Antibody variants against a bacterial MaoC family dehydratase

The surface that this antibody Fv covered on its target, a bacterial MaoC family dehydratase, consisted mostly of loops, with a few strand residues. It mixed hydrophobic side chains, charged groups and exposed backbone. All structures and binding effects described here were predicted computationally, and none was measured.

Target sequence: MKATRIKVFSDEDIRKFAEVSGDTNAIHLDDEYAAKSRFGKRIVHGMLTASVVSAILGIDFPGLGTVYLSQSLQFKAPVFIGDQITAQVELIKYREERRIATFRTTCTNQDGVLVLDGEAVVLVPEG

Starting antibody: VH: QVQLQQSGPRLVRPSQTLSLTCAISGDSVDSEFVLWSWIRQSPSRGLEWLGHTLYNYEWVNYYAVSVKSRITVNPDTSRNQFTLQLNSVTPEDTALYYCARIDPAYERAKRSYYWGQGTLVTVSS VL: QSALTQPASVSGSPGQSITISCTGTSSDIGGFNAVSWYQQHPDKAPKVLLYDVSERASGVSSRFSGSKSGNTASLTISGLQAEDQADYHCSSSDTNHNKVFGGGTKLTVL

Predicted structure:
């Protein structure tokens, strides 16, 4: 009742996401600004990290035909370029009569630190 | 200053359980995100990470695949320490055992590392 | 199985620069930036020099630098000094959350 993906975010990934989303915040793109921040170096956009959960739900489990209804997100720790992020979805509730599934959605880094936690509610495809 | 003080037996017989304790001063074992780790060193295998425990909303454990079936790392908040238990030991488990505190230091730009003094454990009949 | 490969020994004269290699796979060194380097003098615990490939730990001289290319990480020590004579270990995380170490390199300062 679980599915996972591993993602390592690069500088190129961050720049592409900033371009597509419009989130050009210096904390993600400017080394000098980030070095003075409490993080000490650039961080990956929280929403970019979360997007890996969407890939699992839409491609792996439940997969093609899944419709995203809602997603809650708590950002527990920063993600740095070069971190190994394991995204996981775990089915925690399924209302079969309506085909509505609730998943716990998490991301952890290479040390086991939880960086993102939340819940997704989706409409599961027929058959 | 954070200090790690190790204790435990130096001789363990094959098939028994190796138990070591790492007492912490200058920090709390439930400090969030800190990796409370066990690492061993032998001439034949070099340095070998065994596992760690961390507090991150809940207690989470990660163990090396090579020992996963035999190892437990337990925190003890009341005594401010953490322990290693390694079951069913063989002579291949003879090594110098270190505990370590690895802090990702998200509010500081740099990770910090503290090591215990090491405990040489011999597994022999 | 993810043992990292280091040369067994290297040597250099005072003032020279030396490089110690650490080779792994795409599942560890090549896959993400989690390489650390440790210095260990006889009868002492290892001391971290570098983490995250190239970041120096507090109090570590700028003579120590790190890099990686593909599946190989490198530690470079410039301006060799007698006190640099020690064992040097590399480590990386892998895709199974293991921390894997190299076999260690003995540095002799001639």
């Amino acid at each position: 009742m679980k599915a996972t993906r591993i993602k390592v975010f690069s500088d190129e990934d961050i720049r592409k996401f900033a371009e597509v989303s419009g989130d050009t915040n210096a904390i993600h793109l400017d080394d000098e600004y980030a070095a003075k921040s409490r993080f000490g170096k650039r961080i990956v956009h929280g929403m970019l990290t979360a997007s890996v959960v969407s890939a699992i739900l839409g491609i792996d489990f439940p997969g093609l035909g899944t419709v995203y209804l809602s997603q809650s997100l708590q950002f527990k720790a920063p993600v740095f370029i070069g971190d190994q992020i394991t995204a996981q979805v775990e089915l925690i509730k399924y209302r079969e009569e309506r085909r509505i599934a609730t998943f716990r959605t998490t991301c952890t880094n290479q040390d086991g630190v939880l960086v993102l936690d939340g819940e997704a509610v989706v409409l599961v495809p027929e058959g | 200053q954070v200090q790690l003080q190790q204790s435990g037996p130096r001789l363990v017989r094959p098939s028994q359980t190796l138990s070591l304790t790492c007492a912490i001063s200058g920090d709390s074992v439930d400090s969030e995100f800190v990796l409370w780790s066990w690492i061993r060193q032998s001439p034949s295998r070099g340095l070998e990470w065994l596992g760690h425990t961390l507090y991150n909303y809940e207690w989470v454990n990660y163990y090396a695949v090579s020992v996963k079936s035999r190892i437990t790392v337990n925190p003890d908040t009341s005594r401010n320490q953490f322990t290693l238990q390694l079951n069913s030991v063989t002579p291949e488990d003879t090594a110098l055992y270190y505990c370590a505190r690895i802090d990702p230091a998200y509010e500081r730009a740099k990770r910090s590392y503290y090591w215990g003094q090491g405990t040489l454990v011999t597994v022999s009949s | 199985q993810s043992a990292l490969t280091q040369p067994a020994s290297v040597s250099g004269s005072p003032g020279q620069s030396i490089t110690i290699s650490c080779t792994g796979t795409s599942s560890d060194i090549g896959g993400f930036n989690a390489v650390s380097w440790y210095q260990q003098h006889p009868d002492k615990a290892p001391k971290v020099l570098l983490y995250d490939v190239s970041e120096r730990a507090s109090g570590v001289s700028s003579r120590f630098s790190g890099s990686k290319s593909g599946n190989t990480a490198s530690l470079t020590i410039s301006g060799l000094q007698a006190e640099d004579q020690a064992d040097y270990h590399c480590s990386s995380s892998d895709t199974n959350h293991n921390k894997v170490f190299g076999g260690g390199t003995k540095l002799t300062v001639l």

Antibody residues are marked HC for the heavy chain or LC for the light chain, and unmarked residues belong to the target. Numbering is sequential along each chain.

In the starting model, D111 formed salt bridges with HC R111 and LC K99, while its backbone hydrogen-bonded to HC H52. HC Y106 lay against A77, P78, F80 and V113, and LC D52 paired with K41. Each variant was made from, and compared with, the best design so far, called the incumbent.

The first change, HC N56Q in CDR-H2, was expected to enhance affinity. Asparagine had rested against L114, and glutamine kept that contact while adding a hydrogen bond to the L114 backbone. Its extra methylene probably brought the amide within reach. Although LC H97 lost its packing against Q110, this variant became the incumbent.

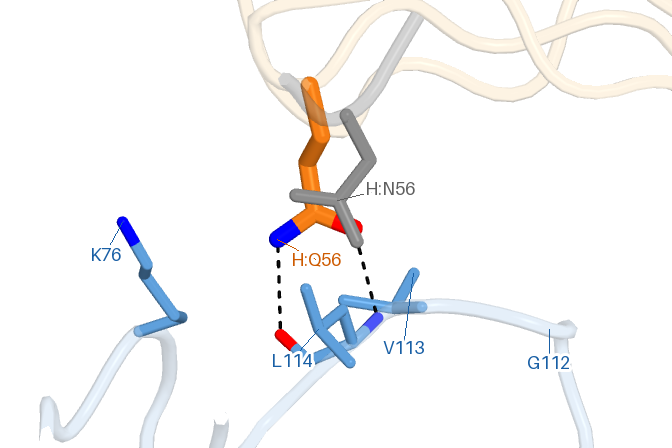
HC N56Q is shown near K76, G112, V113 and L114, with the old side chain gray, the new one orange and target residues blue. Dashes in these pictures mark polar contacts in a single prediction; the text follows the consensus of the predictions, so the two can differ.

HC R108E, in CDR-H3, was expected to leave affinity about the same. The position lost its backbone-to-backbone hydrogen bond with R38, but neighboring HC A109 gained one. That exchange may explain why a charge reversal mattered so little. The incumbent stayed.

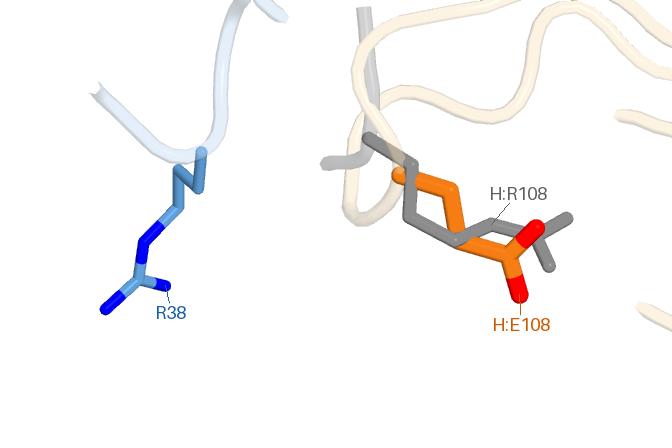
HC R108E is shown beside target R38.

Together, HC Q56M and HC A109I were expected to reduce affinity greatly, and both were dropped. The variant could not be placed reliably on the target, so its contacts were unknown. Methionine lacked the amide that had bonded to L114, and isoleucine might have crowded R38, F39 and G40, which alanine had only grazed. Neither change could be blamed alone.

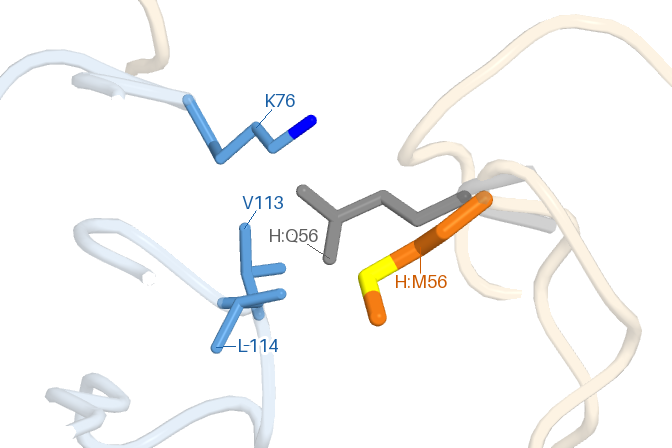
HC Q56M, overlaid on the earlier design's pose, is shown with target K76, V113 and L114.

With HC L54H in CDR-H2, enhanced affinity was expected. In the incumbent, leucine had only brushed D111, G112 and V113. Histidine packed against G112 and V113 and hydrogen-bonded to the G112 backbone, while LC H97 regained its contact with Q110. A flat, polar ring seemed to suit this stretch of exposed backbone better than a branched hydrocarbon, and the change was carried forward.

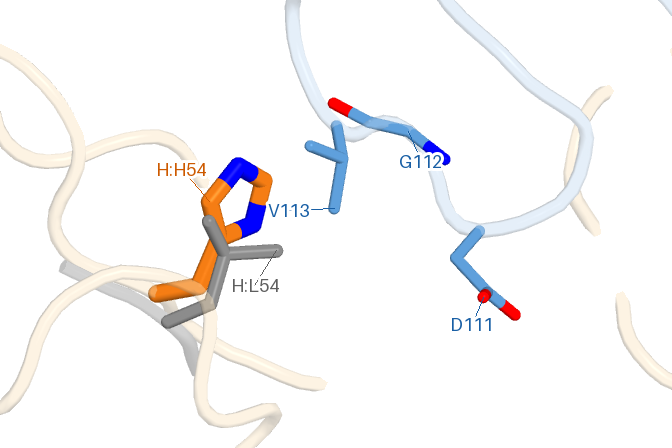
HC L54H appears alongside target D111, G112 and V113.

No appreciable shift in affinity was expected from HC E107Q. Glutamate had made glancing contact with R38 and F39, and glutamine merely skimmed R38. With no salt bridge to lose, the charge apparently contributed little. The change was not kept.

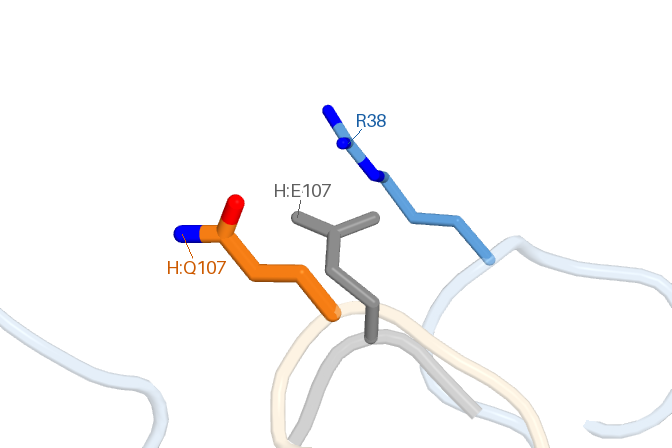
HC E107Q is drawn next to target R38.

HC Q56W was expected to reduce affinity sharply and was set aside. No dependable binding arrangement emerged. The bulky indole may have been unable to fit where glutamine had both touched L114 and bonded to its backbone.

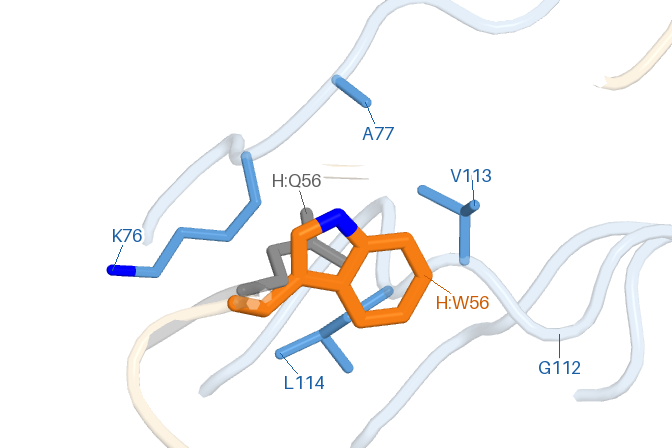
HC Q56W, superimposed on the earlier design's pose, is shown with target K76, A77, G112, V113 and L114.

A large reduction in affinity was also expected for HC Q56T, which likewise gave no trustworthy complex and was discarded. Threonine could form hydrogen bonds, but its short, branched side chain probably could not span the distance to the L114 backbone.

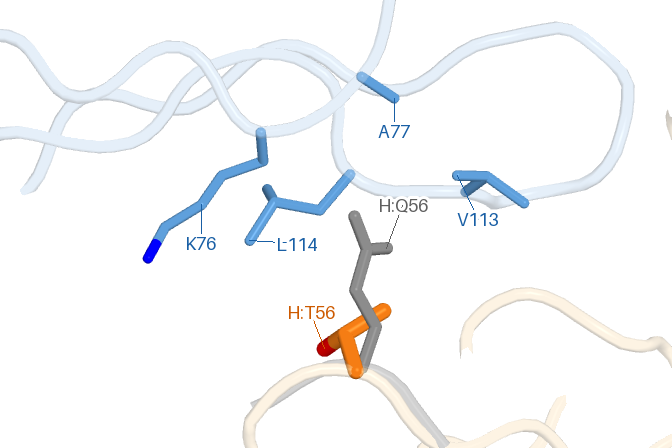
HC Q56T, laid onto the earlier design's pose, appears with target K76, A77, V113 and L114.

HC Q56R was expected to reduce affinity severely as well, leaving glutamine in the incumbent. Arginine offered length and hydrogen-bond donors, but added bulk and a positive charge near K76. Either might have interfered, although the antibody's placement was too uncertain to tell.

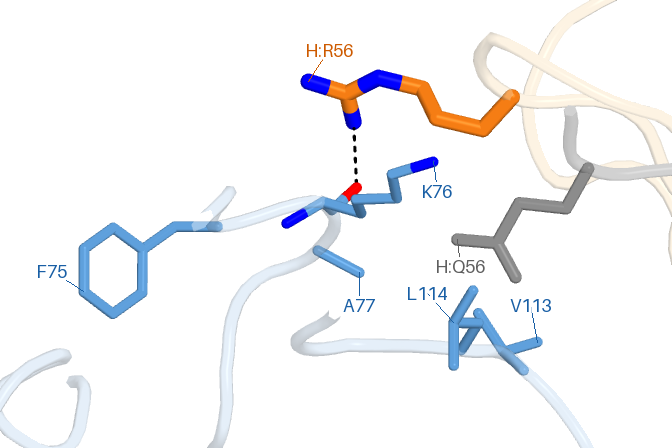
HC Q56R is shown among target F75, K76, A77, V113 and L114.

In CDR-L3, LC S93A was expected to have little effect on affinity. Alanine sat against Q110 as serine had, suggesting that this contact did not need the hydroxyl. The incumbent kept its serine.

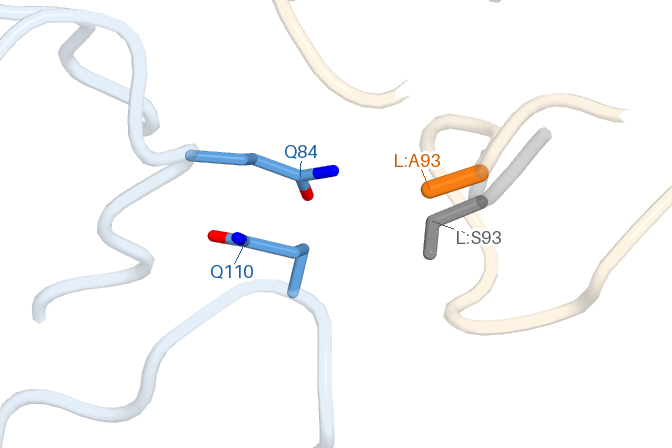
LC S93A is drawn with target Q84 and Q110.

The pairing of HC Y57D with LC H97K was expected to enhance affinity. In CDR-H2, tyrosine had scarcely reached K76, whereas aspartate formed a salt bridge with it. In CDR-L3, lysine preserved histidine's hydrogen bond to the N109 backbone, added bonds to the strand residues T86 and T108, and packed against G112 instead of Q110. Its long, flexible side chain plausibly helped it reach the threonines. Both changes entered the incumbent, though this comparison could not divide the credit.

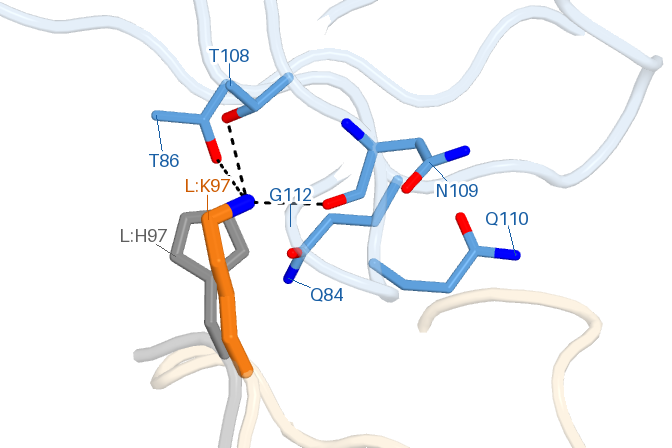
LC H97K is shown with target Q84, T86, T108, N109, Q110 and G112.

LC A34D, in CDR-L1, was expected to reduce affinity and was not retained. Alanine had lightly touched Q110, while aspartate put a negative charge close to D111, making repulsion a likely cause. LC F32 also lost contact with V8, and LC N33 lost its backbone hydrogen bond to G82. New contacts from HC R108 to K36 and S37 evidently did not compensate.

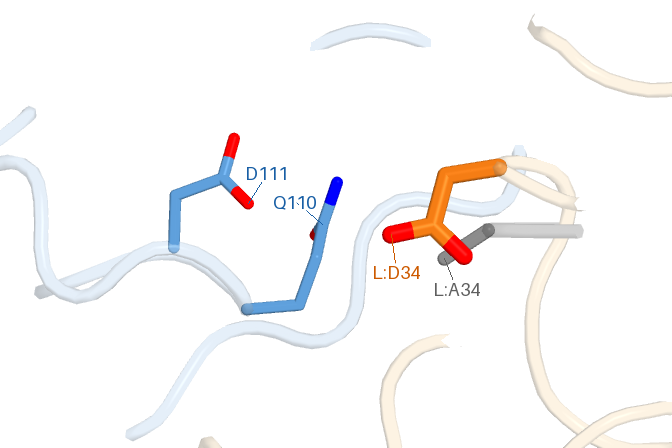
LC A34D appears beside target Q110 and D111.

For HC H52Y, the expected reduction in affinity was large. Locally the change looked harmless, since tyrosine kept the hydrogen bond to the D111 backbone and added packing against that residue. Elsewhere, however, HC Y106 lost its contacts with A77 and F80. The larger ring may have shifted how the antibody sat on this hydrophobic patch. Histidine stayed.

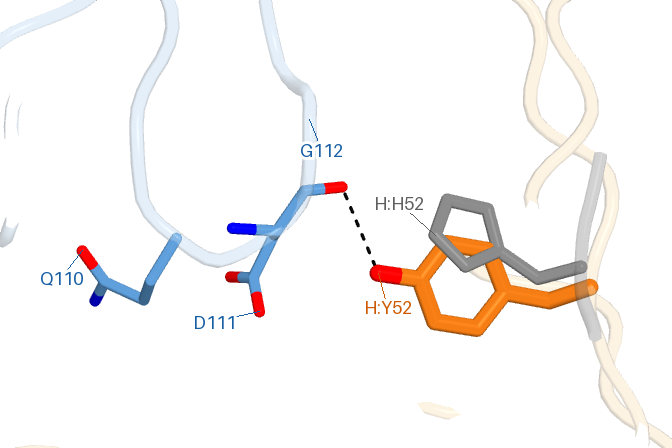
HC H52Y is drawn near target Q110, D111 and G112.

Affinity was expected to hold roughly steady with LC E55T in CDR-L2. Glutamate had been at the fringe of K41, and threonine made no consistent target contact. The salt bridge to K41 came from LC D52, which probably left little to lose here. The incumbent was unchanged.

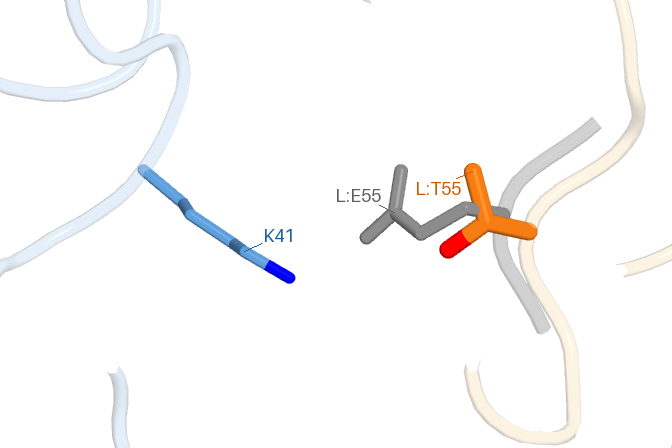
LC E55T is shown with target K41.

LC K97A was expected to reduce affinity. Alanine gave up the hydrogen bonds to T86, T108 and the N109 backbone, and only skirted the stretch from N109 to G112. LC T95 gained a contact with Q84, apparently too little to offset the loss. This single change supported a contribution from the lysine itself, which was retained.

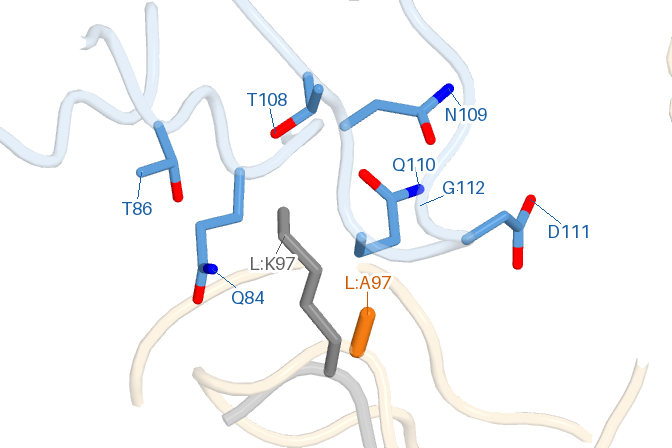
LC K97A appears with target Q84, T86 and the segment from T108 to G112.

Reduced affinity was expected when HC F33M was combined with LC D94K, and neither was adopted. In CDR-H1, methionine kept phenylalanine's contact with V113 but lost A77. In CDR-L3, a faint contact with Q84 became a hydrogen bond from the lysine's backbone. HC H52, HC Y62 and HC Y106 gained contacts with D111, yet HC Y106 came away from A77 and F80, and LC K97 from G112. Poorer coverage of the hydrophobic patch was a plausible cause, but the two changes were not tested separately.

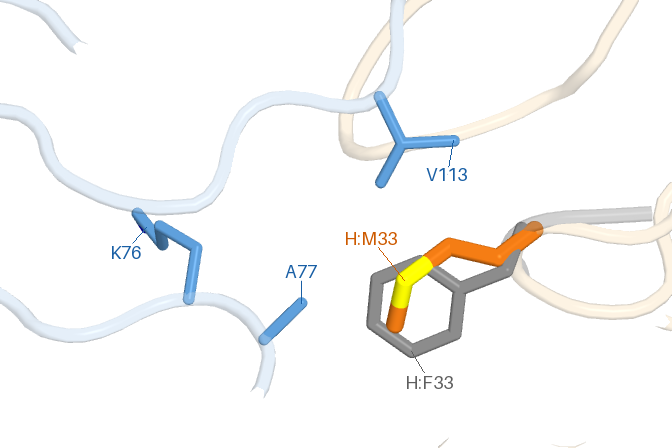
HC F33M is shown alongside target K76, A77 and V113.

LC G31V, in CDR-L1, was expected to reduce affinity, so glycine remained. Both residues made only marginal contact with V8, and the local contacts did not explain the result. LC K97 lost its packing against G112, which hinted at an indirect effect of replacing a flexible glycine.

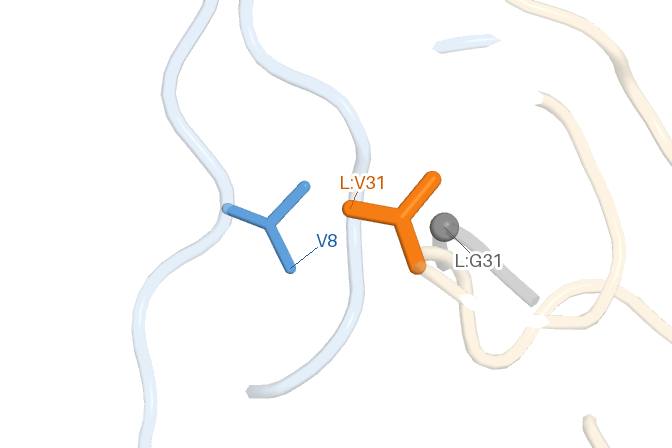
LC G31V is drawn beside target V8.

The change HC H54R was expected to reduce affinity and was dropped. In the incumbent's model, histidine now packed against V113 without its earlier bond to G112. Arginine bonded to the G112 backbone but lost the V113 packing, suggesting that the ring's close fit mattered more than that hydrogen bond alone.

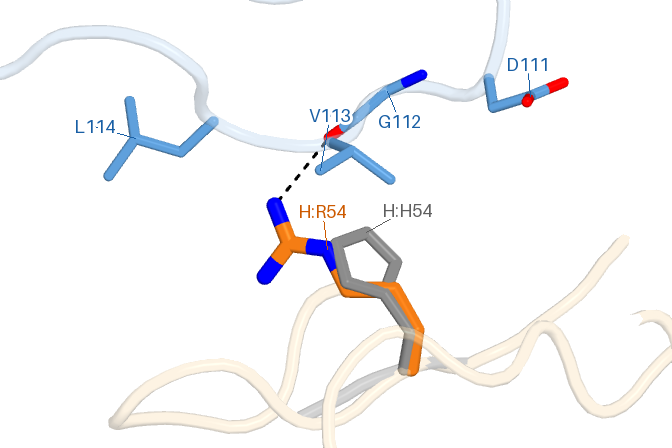
HC H54R appears with target D111, G112, V113 and L114.

The best design overall carried HC L54H, HC N56Q, HC Y57D and LC H97K. Together these were expected to enhance affinity greatly over the starting antibody, and the interface was predicted with moderate confidence.

Final antibody: VH: QVQLQQSGPRLVRPSQTLSLTCAISGDSVDSEFVLWSWIRQSPSRGLEWLGHTHYQDEWVNYYAVSVKSRITVNPDTSRNQFTLQLNSVTPEDTALYYCARIDPAYERAKRSYYWGQGTLVTVSS VL: QSALTQPASVSGSPGQSITISCTGTSSDIGGFNAVSWYQQHPDKAPKVLLYDVSERASGVSSRFSGSKSGNTASLTISGLQAEDQADYHCSSSDTNKNKVFGGGTKLTVL

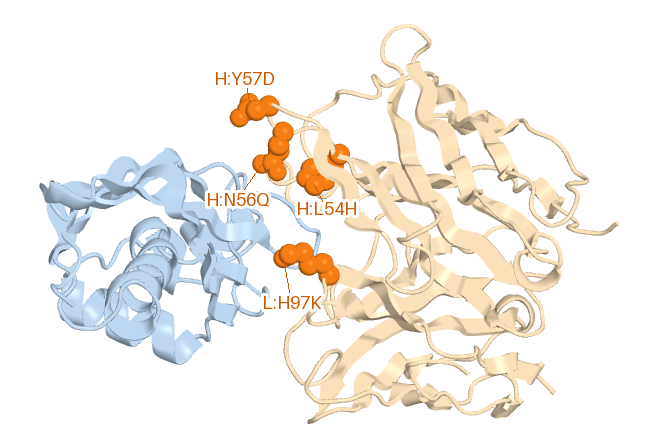
The whole final complex is shown with the target pale blue, the antibody pale orange and the side chains that differ from the start as orange spheres.

Against this target, the predictions favored a binder that met the segment from T108 to L114 with polar side chains of suitable reach: glutamine at HC 56 for the L114 backbone, histidines at HC 52 and HC 54 for the D111 backbone and V113, and lysine at LC 97 for T108, N109 and nearby T86. The favored design also kept aromatic HC F33 and HC Y106 on the hydrophobic patch around A77. It matched D111 with HC R111 and LC K99, K41 with LC D52, and K76 with HC D57, although the separate value of these salt bridges was untested.

The predictions argued against replacing HC Q56, enlarging HC H52 or HC H54, putting valine at LC 31, or adding negative charge near D111. They were largely indifferent to the changes tried at HC 107, HC 108, LC 55 and LC 93. They also disfavored both variants in which HC Y106 lost A77 and F80, despite the contacts those variants gained elsewhere.